# Side-chain changes in a nanobody against a Halorubellus transcriptional regulator

The target was a transcriptional regulator from the archaeon Halorubellus. The site combined a helical face with neighbouring strands and loops, and the binder was a nanobody (VHH).

Target sequence: MSPDVSDLSLEKRVVLLGLASLEAEDGTPAHAPRVRRSCSERVAPHSEAVVGTLDEATVARALNELDASGHVDRVTPDTTSAVGKGRPEFALAAPTDAALSALGDDDALADAVDAVRDAT

Starting nanobody: QVQLQESGGGLVQAGGSLRLSCAASRSTDNIYYMNWYRQPPGMQRELVATIAKDDSTFYADSVKGRFTISRDRARNTVYLQMNSLKPEDTGVYYCNAFADDREVGGFVDYWGQGTQVTVSS

This is the structural model for those sequences.
């Protein structure tokens, strides 16, 4: 089952790949700062289309919107911590291999996807 | 800290409409997203609509064209207008604020306690 990533913006695809890189190493669920570091360390070096560094706010926005579109699951504690406050973490909604295959069809990210697969 | 209180849930026949409200206890200046989630019976909580700090909006495919999220900044209140309701829209609807918390130094969720929506056939 492969997710449909063709309508996602480049920023969302980069963030999704950064999350997929973490999941391939059993590093999810992950919070936004960790995803951001994955994007800057594992995705950006392998894609000339990615200019500059995504800041945490941009990554957090992308993760929220990817949750809404069904590409990412927000992992929320089932505690009431009653106050209702939690630090959100995120995981892929699809299996890692399916996400990598879908993202690899994008020329802009093909090298980054290869790098993620090689590191596993 | 942000406290969220949902209201406006109830029982409605299929095809009907409801408007949910979420009152925030403080200004939303540090709130990047106000979200509505729902939890259908026996299922996981799912995001249905989001409104960003700049009022741009995003919707789950299952509710596009039927639900509208909006905000009254003066009242610190977010609304979810739900039209053309279907039995599968039944569930507990939760308001969520996704915000930068200066004390934690990162992004946090704030959750309300939820309001029940039941759509009968």
């Amino acid at each position: 089952m492969s997710p449909d990533v063709s309508d996602l913006s480049l920023e969302k695809r980069v963030v999704l790949l950064g999350l997929a890189s973490l999941e391939a190493e059993d590093g999810t669920p992950a919070h936004a700062p960790r995803v951001r570091r994955s994007c800057s360390e594992r995705v950006a070096p392998h894609s000339e289309a990615v200019v500059g560094t995504l800041d945490e706010a941009t990554v957090a926005r992308a993760l929220n919107e990817l949750d809404a579109s069904g590409h990412v699951d927000r992992v929320t504690p089932d505690t009431t911590s009653a106050v209702g406050k939690g630090r959100p973490e995120f995981a892929l909604a699809a299996p890692t291999d399916a996400a990598l295959s879908a993202l690899g069809d994008d020329d802009a990210l093909a090298d980054a996807v290869d790098a993620v697969r090689d590191a596993t | 800290q942000v406290q969220l209180q949902e209201s406006g849930g109830g029982l409605v026949q299929a095809g009907g409409s409801l408007r949910l409200s979420c009152a925030a206890s403080r200004s939303t200046d540090n709130i990047y997203y106000m979200n509505w989630y729902r939890q259908p019976p026996g299922m996981q909580r799912e995001l249905v609509a989001t409104i960003a700090k700049d009022d741009s909006t995003f919707y789950a495919d299952s509710v596009k064209g039927r639900f509208t999220i909006s905000r009254d900044r003066a009242r610190n209140t977010v609304y979810l207008q739900m039209n053309s309701l279907k039995p599968e829209d039944t569930g507990v609807y939760y308001c969520n604020a996704f915000a930068d918390d200066r004390e934690v130094g990162g992004f946090v969720d704030y959750w309300g306690q939820g309001t029940q929506v039941t759509v009968s056939s």

Nothing here was measured in an experiment: both the structures and the binding outcomes were computed. Residues are numbered sequentially along each chain, rather than by an antibody scheme.

In the starting model, the nanobody's CDR1 and CDR2 met the target's helical face around Asn64 and Glu65. CDR3 reached from that helix to target Lys85 and Pro88, and framework residues also took part. Each mutant below was compared with the working design, meaning the best design up to that point.

## V104I

Changing Val104 in CDR3 to isoleucine left predicted affinity about the same. Valine only grazed target Lys85, and the larger isoleucine found no consistent contact, so the extra carbon apparently had nothing to rest against. Val104 stayed.

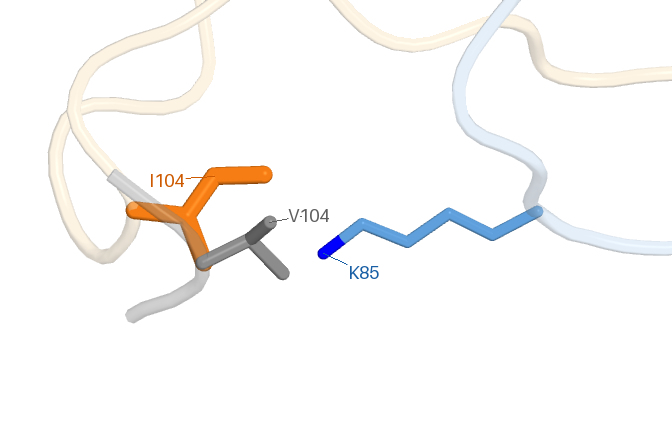
V104I near target Lys85, with the old side chain in gray, the new one in orange and the target in blue. Only one of the repeated predictions is pictured each time, with dashes for its possible hydrogen bonds; the discussion ignores those that don't recur across predictions.

## F98D

With aspartate replacing Phe98 in CDR3, the mutant came out behind in the prediction. The ring had rested on target Ala60, Asn64 and Pro88, bridging helix and loop. The mutant could not be placed reliably, but a short, charged side chain was probably a poor match for that uncharged surface. Phe98 was kept.

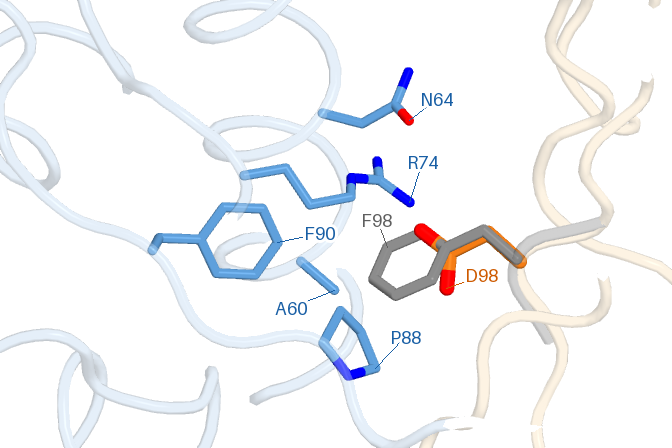
F98D laid onto the earlier design's pose, with target Ala60, Asn64, Arg74, Pro88 and Phe90.

## F58I

Predicted affinity rose when Phe58 in CDR2 became isoleucine. Phenylalanine had leaned on target Glu65, while isoleucine kept that contact and added Ala68, about a turn along the helix. The branched side chain may have followed the helical surface better than a flat ring. F58I entered the working design.

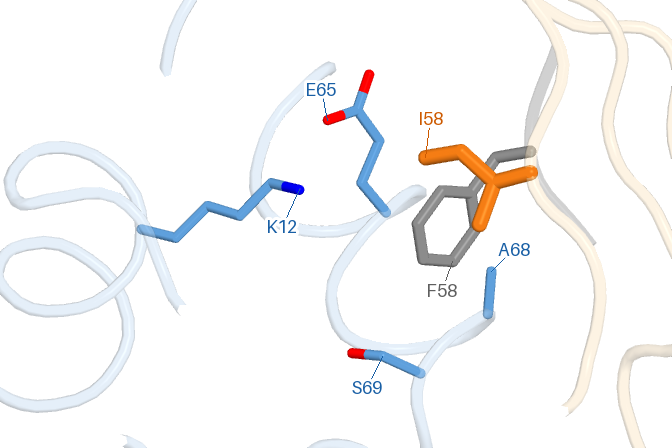
F58I beside target Lys12, Glu65, Ala68 and Ser69.

## F98A

Alanine at CDR3 position 98 put the mutant far behind in the prediction. In the working design, Phe98 now lay against target Arg74 as well as Ala60, Asn64 and Pro88. The alanine mutant had no dependable binding geometry and was dropped. Since alanine brings no charge, losing the ring seemed costly in itself.

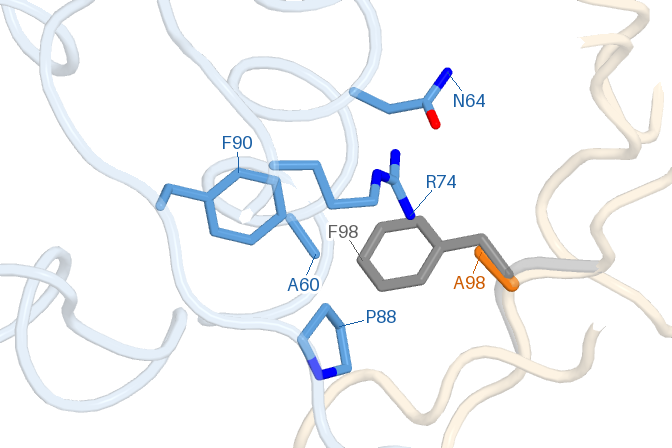
F98A superimposed on the earlier pose, among target Ala60, Asn64, Arg74, Pro88 and Phe90.

## V108Y

The mutant with tyrosine in place of CDR3 Val108 came out ahead in the prediction. Valine had covered target Lys85 and Gly86, and tyrosine extended that coverage to Arg87. A broad ring can lie along backbone and the long side chains of lysine and arginine, which plausibly explained the gain. V108Y was carried forward alongside F58I.

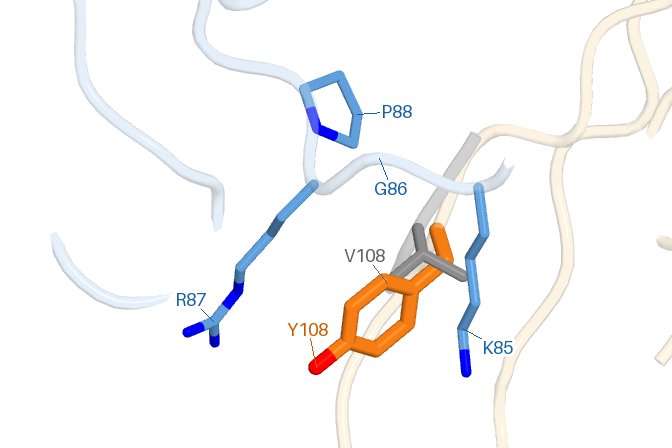
V108Y with target Lys85, Gly86, Arg87 and Pro88.

## V104L

Leucine in place of CDR3 Val104 came out level in the prediction. Like valine, it just brushed target Lys85. Together with the isoleucine result, this suggested a peripheral position where the choice among these aliphatic side chains mattered little. The working design kept valine.

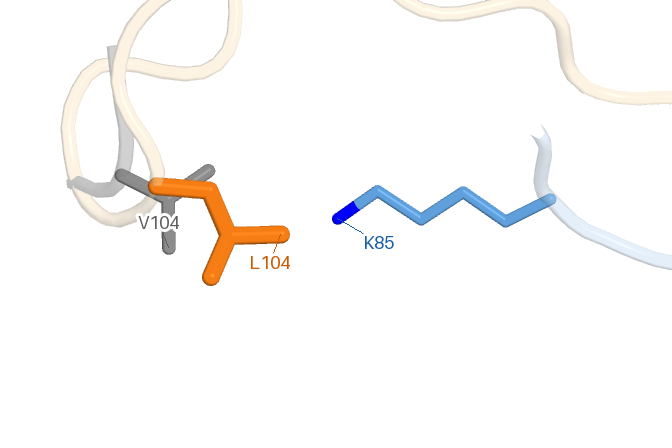
V104L next to target Lys85.

## Y32D

Changing Tyr32 in CDR1 to aspartate raised predicted affinity. Tyrosine had rested against target Arg61 in the working design, whereas aspartate hardly reached it. Elsewhere, binder Phe98 picked up contact with target Arg74, which came and went between models, and binder Phe107 lost target Glu56.

A negative charge near Arg61 may have helped, but no salt bridge appeared, and the contacts did not clearly explain the gain. Y32D joined F58I and V108Y in the working design.

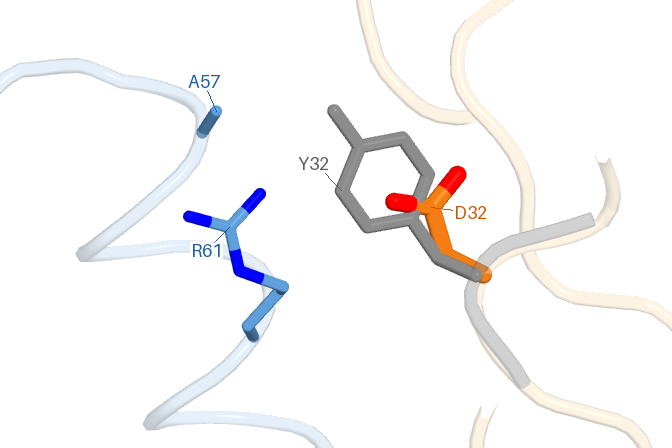
Y32D near target Ala57 and Arg61.

## D109H

Predicted affinity fell sharply when Asp109 in CDR3 became histidine. Aspartate had formed a salt bridge with target Arg74, touched Pro88 and shared a backbone hydrogen bond with Gly86. The mutant's placement was uncertain, so its contacts could not be read. Histidine is bulkier and mostly neutral, and probably could not replace the charge pairing. Asp109 stayed.

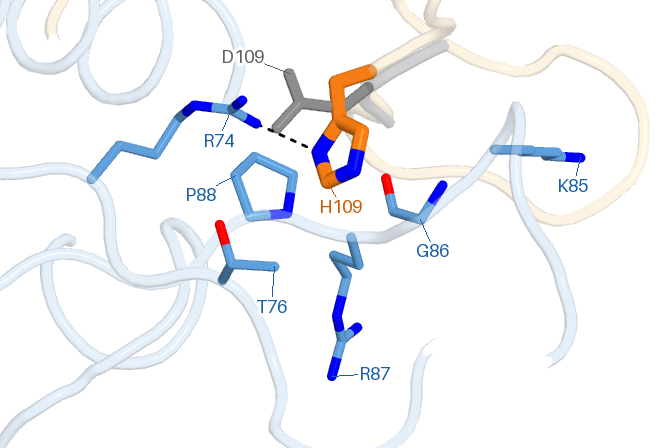
D109H with target Arg74, Thr76 and Lys85 through Pro88.

## D109S

Serine at the same CDR3 position came out behind in the prediction. The backbone bond to target Gly86 survived, but the Arg74 salt bridge became a hydrogen bond and the Pro88 contact disappeared. Binder Tyr33 gained a hydrogen bond to the backbone of target Arg61. A neutral hydroxyl seemed only a partial substitute for the carboxylate, and the change was not kept.

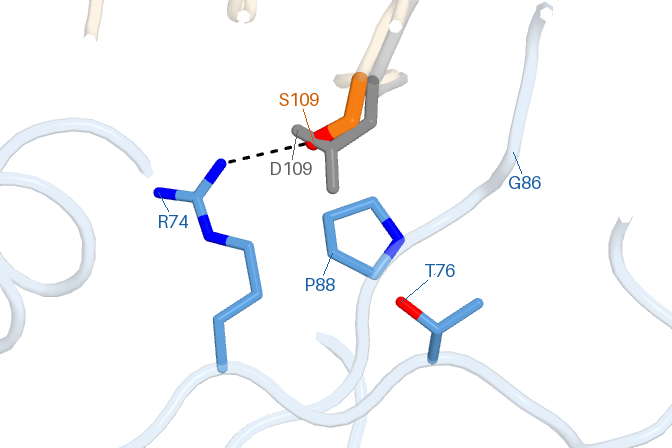
D109S beside target Arg74, Thr76, Gly86 and Pro88.

## F98D in the updated working design

Aspartate replaced Phe98 again, now alongside the retained changes, and predicted affinity fell steeply. The ring that had contacted target Ala60, Asn64, Arg74 and Pro88 was gone, and no trustworthy arrangement emerged. Neither the gains elsewhere nor the nearby positive charge of Arg74 appeared to compensate, so phenylalanine remained.

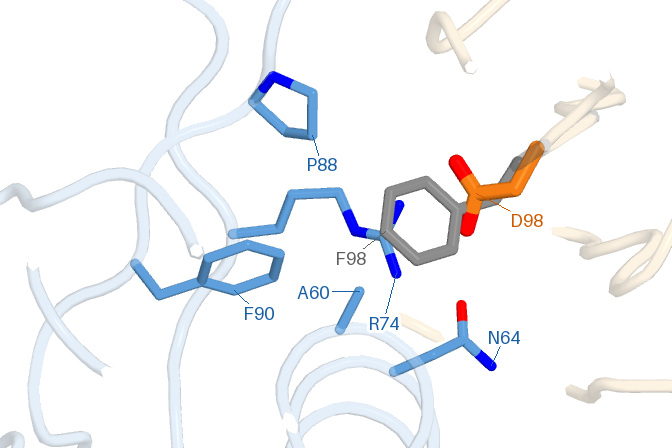
F98D overlaid on the working design's pose, with target Ala60, Asn64, Arg74, Pro88 and Phe90.

## F98L

Swapping Phe98 for leucine left the mutant far behind in the prediction. Leucine still touched target Asn64 and Pro88 but lost Ala60 and Arg74. Being hydrophobic was apparently not enough here, and spanning the patch seemed to take the breadth of an aromatic ring. The change was discarded.

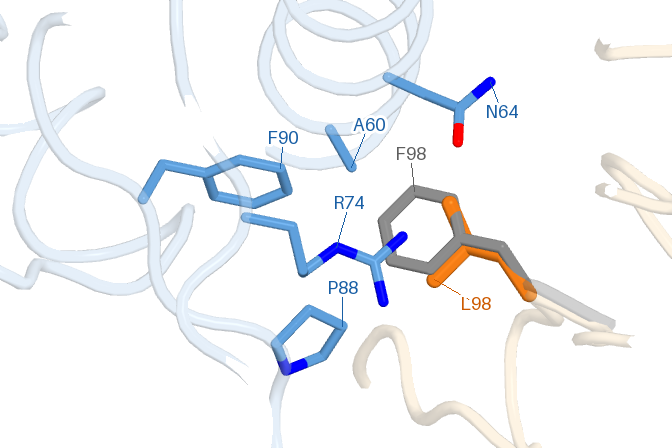
F98L among target Ala60, Asn64, Arg74, Pro88 and Phe90.

## F98S

A serine in place of Phe98 brought a large fall in predicted affinity. Phenylalanine had stretched from target Ala60 and Asn64 across to Arg74 and Pro88, while the mutant had no well-defined placement. As with alanine, a small side chain presumably left that space unfilled. Phe98 was retained.

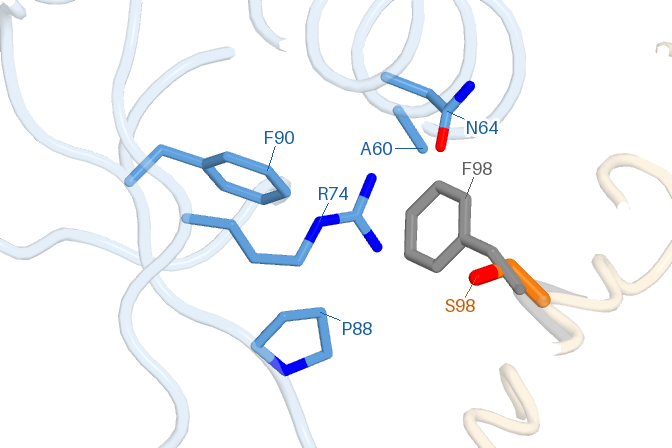
F98S laid onto the earlier pose, showing target Ala60, Asn64, Arg74, Pro88 and Phe90.

## F107D

When Phe107 in CDR3 became aspartate, the mutant came out far behind in the prediction. The ring had covered target Ala57 and Ala60 on the helix, and the mutant could not be positioned with confidence. Those methyl groups offer a carboxylate no partner, and nearby target Glu56 may have repelled it. This mutant alone could not separate lost packing from added charge. Phe107 stayed.

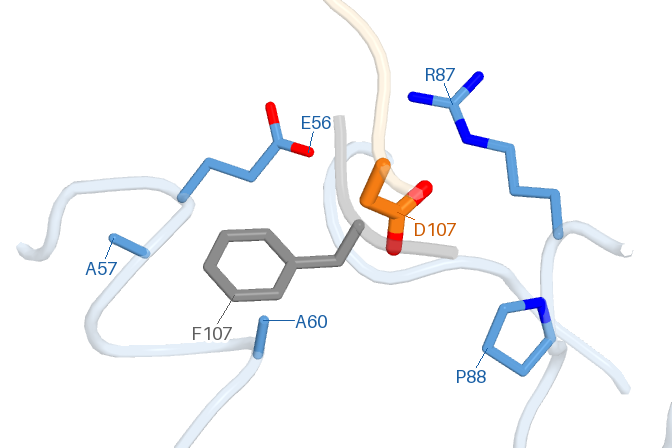
F107D superimposed on the earlier pose, with target Glu56, Ala57, Ala60, Arg87 and Pro88.

## I58Y

Tyrosine in place of CDR2 Ile58 lowered predicted affinity by a wide margin. Isoleucine had fitted against target Glu65 and Ala68, but the tyrosine mutant gave no reliable complex. Since phenylalanine had also trailed isoleucine, an aromatic ring was probably an awkward shape here. The working design kept Ile58.

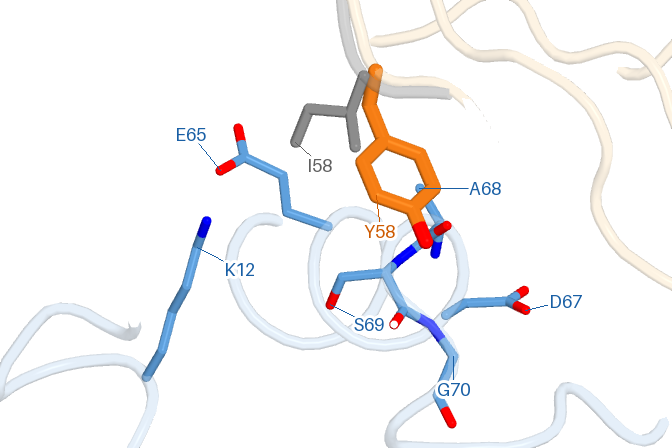
I58Y near target Lys12, Glu65 and Asp67 through Gly70.

## F98Y

Predicted affinity held about steady when Phe98 became tyrosine. The ring kept target Ala60, Asn64, Arg74 and Pro88, and the new residue added contact with Phe90 and a hydrogen bond to the Ala60 backbone. Binder Tyr33 also gained a hydrogen bond to the backbone of target Arg61, and binder Phe107 came to rest on that arginine.

The result supported the idea that the ring was what mattered. The extra contacts gave no clear benefit, perhaps because burying a hydroxyl costs it its bonds to water. Phe98 remained.

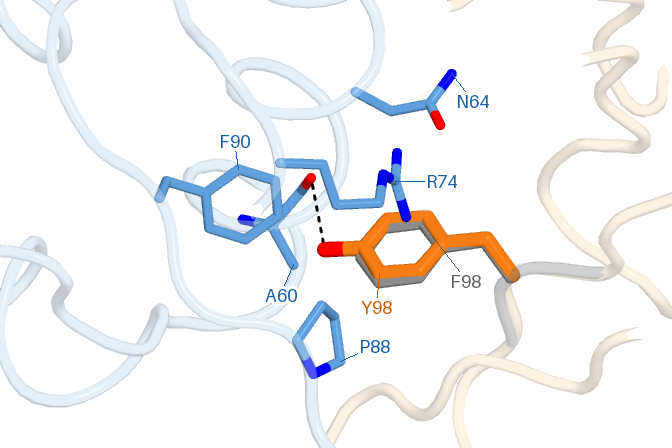
F98Y with target Ala60, Asn64, Arg74, Pro88 and Phe90.

## I58V

Valine at CDR2 position 58 came out far behind isoleucine in the prediction. Shorter by one carbon, it held target Ala68 but lost Glu65. Phenylalanine had shown the reverse pattern, so isoleucine may have been favored because it reached both. The drop was larger than this small contact difference readily explained. Ile58 stayed.

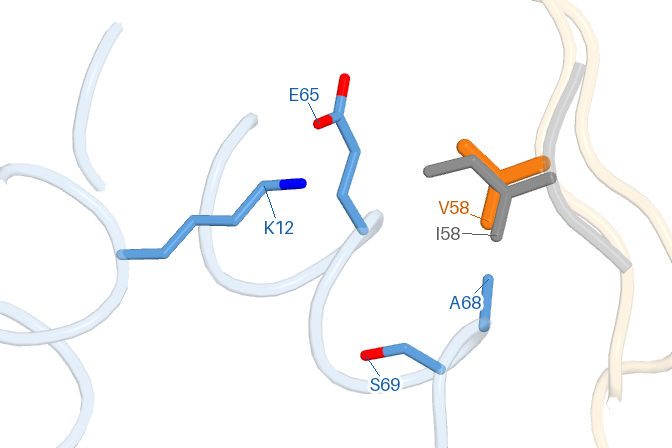
I58V beside target Lys12, Glu65, Ala68 and Ser69.

## D109L

Replacing CDR3 Asp109 with leucine made predicted affinity fall sharply. Leucine kept the backbone bond to target Gly86 and lay against Arg74 and Pro88, but the salt bridge was gone, and binder Phe98 lost its own contact with Arg74. Read with serine and histidine, this suggested that the arginine was best served by a compact, negatively charged partner. The change was not adopted.

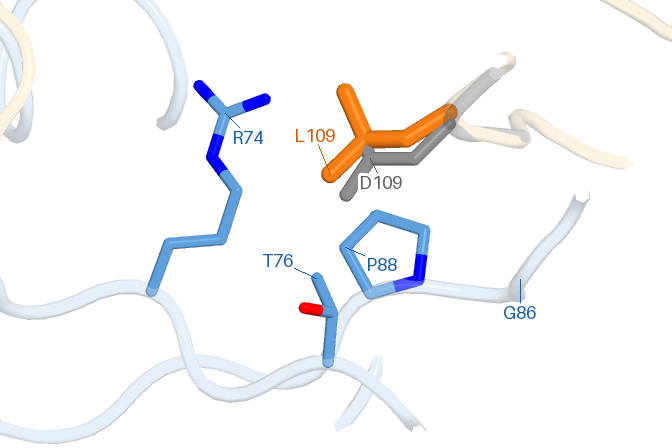
D109L with target Arg74, Thr76, Gly86 and Pro88.

## The resulting design: Y32D, F58I and V108Y

The best design overall carried Y32D, F58I and V108Y. It came out far ahead of the starting nanobody in the prediction, and its interface was modelled with confidence.

Final nanobody: QVQLQESGGGLVQAGGSLRLSCAASRSTDNIDYMNWYRQPPGMQRELVATIAKDDSTIYADSVKGRFTISRDRARNTVYLQMNSLKPEDTGVYYCNAFADDREVGGFYDYWGQGTQVTVSS

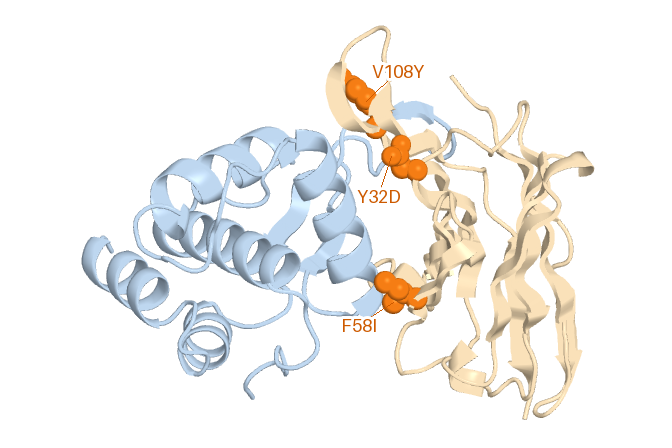
The whole final complex, with the target pale blue, the binder pale orange and the side chains changed by Y32D, F58I and V108Y as orange spheres.

## What this target wants from a binder

The predictions favored an aromatic ring at binder position 98, either phenylalanine or tyrosine, spanning target Ala60, Asn64, Arg74 and Pro88. They favored aspartate at 109 to pair with Arg74, isoleucine at 58 to reach both Glu65 and Ala68, and phenylalanine at 107 over Ala57 and Ala60. Tyrosine at 108 improved on valine along target Lys85 to Arg87, and aspartate at 32 helped for less certain reasons.

Around these positions, binder Tyr33 hydrogen-bonded to target Glu65, Asn35 and Thr50 to target Asn64, and Tyr37 to target Asp67 and Arg74. Binder Asp101 paired with target Lys85, and Trp111 shared a backbone bond with target Gly84. None of these binder residues was changed, so their individual importance remained untested.

The predictions argued against alanine, serine, aspartate or leucine at 98, aspartate at 107, rings or valine at 58, and giving up the negative charge at 109. Exchanging aliphatic side chains at 104 offered no appreciable gain.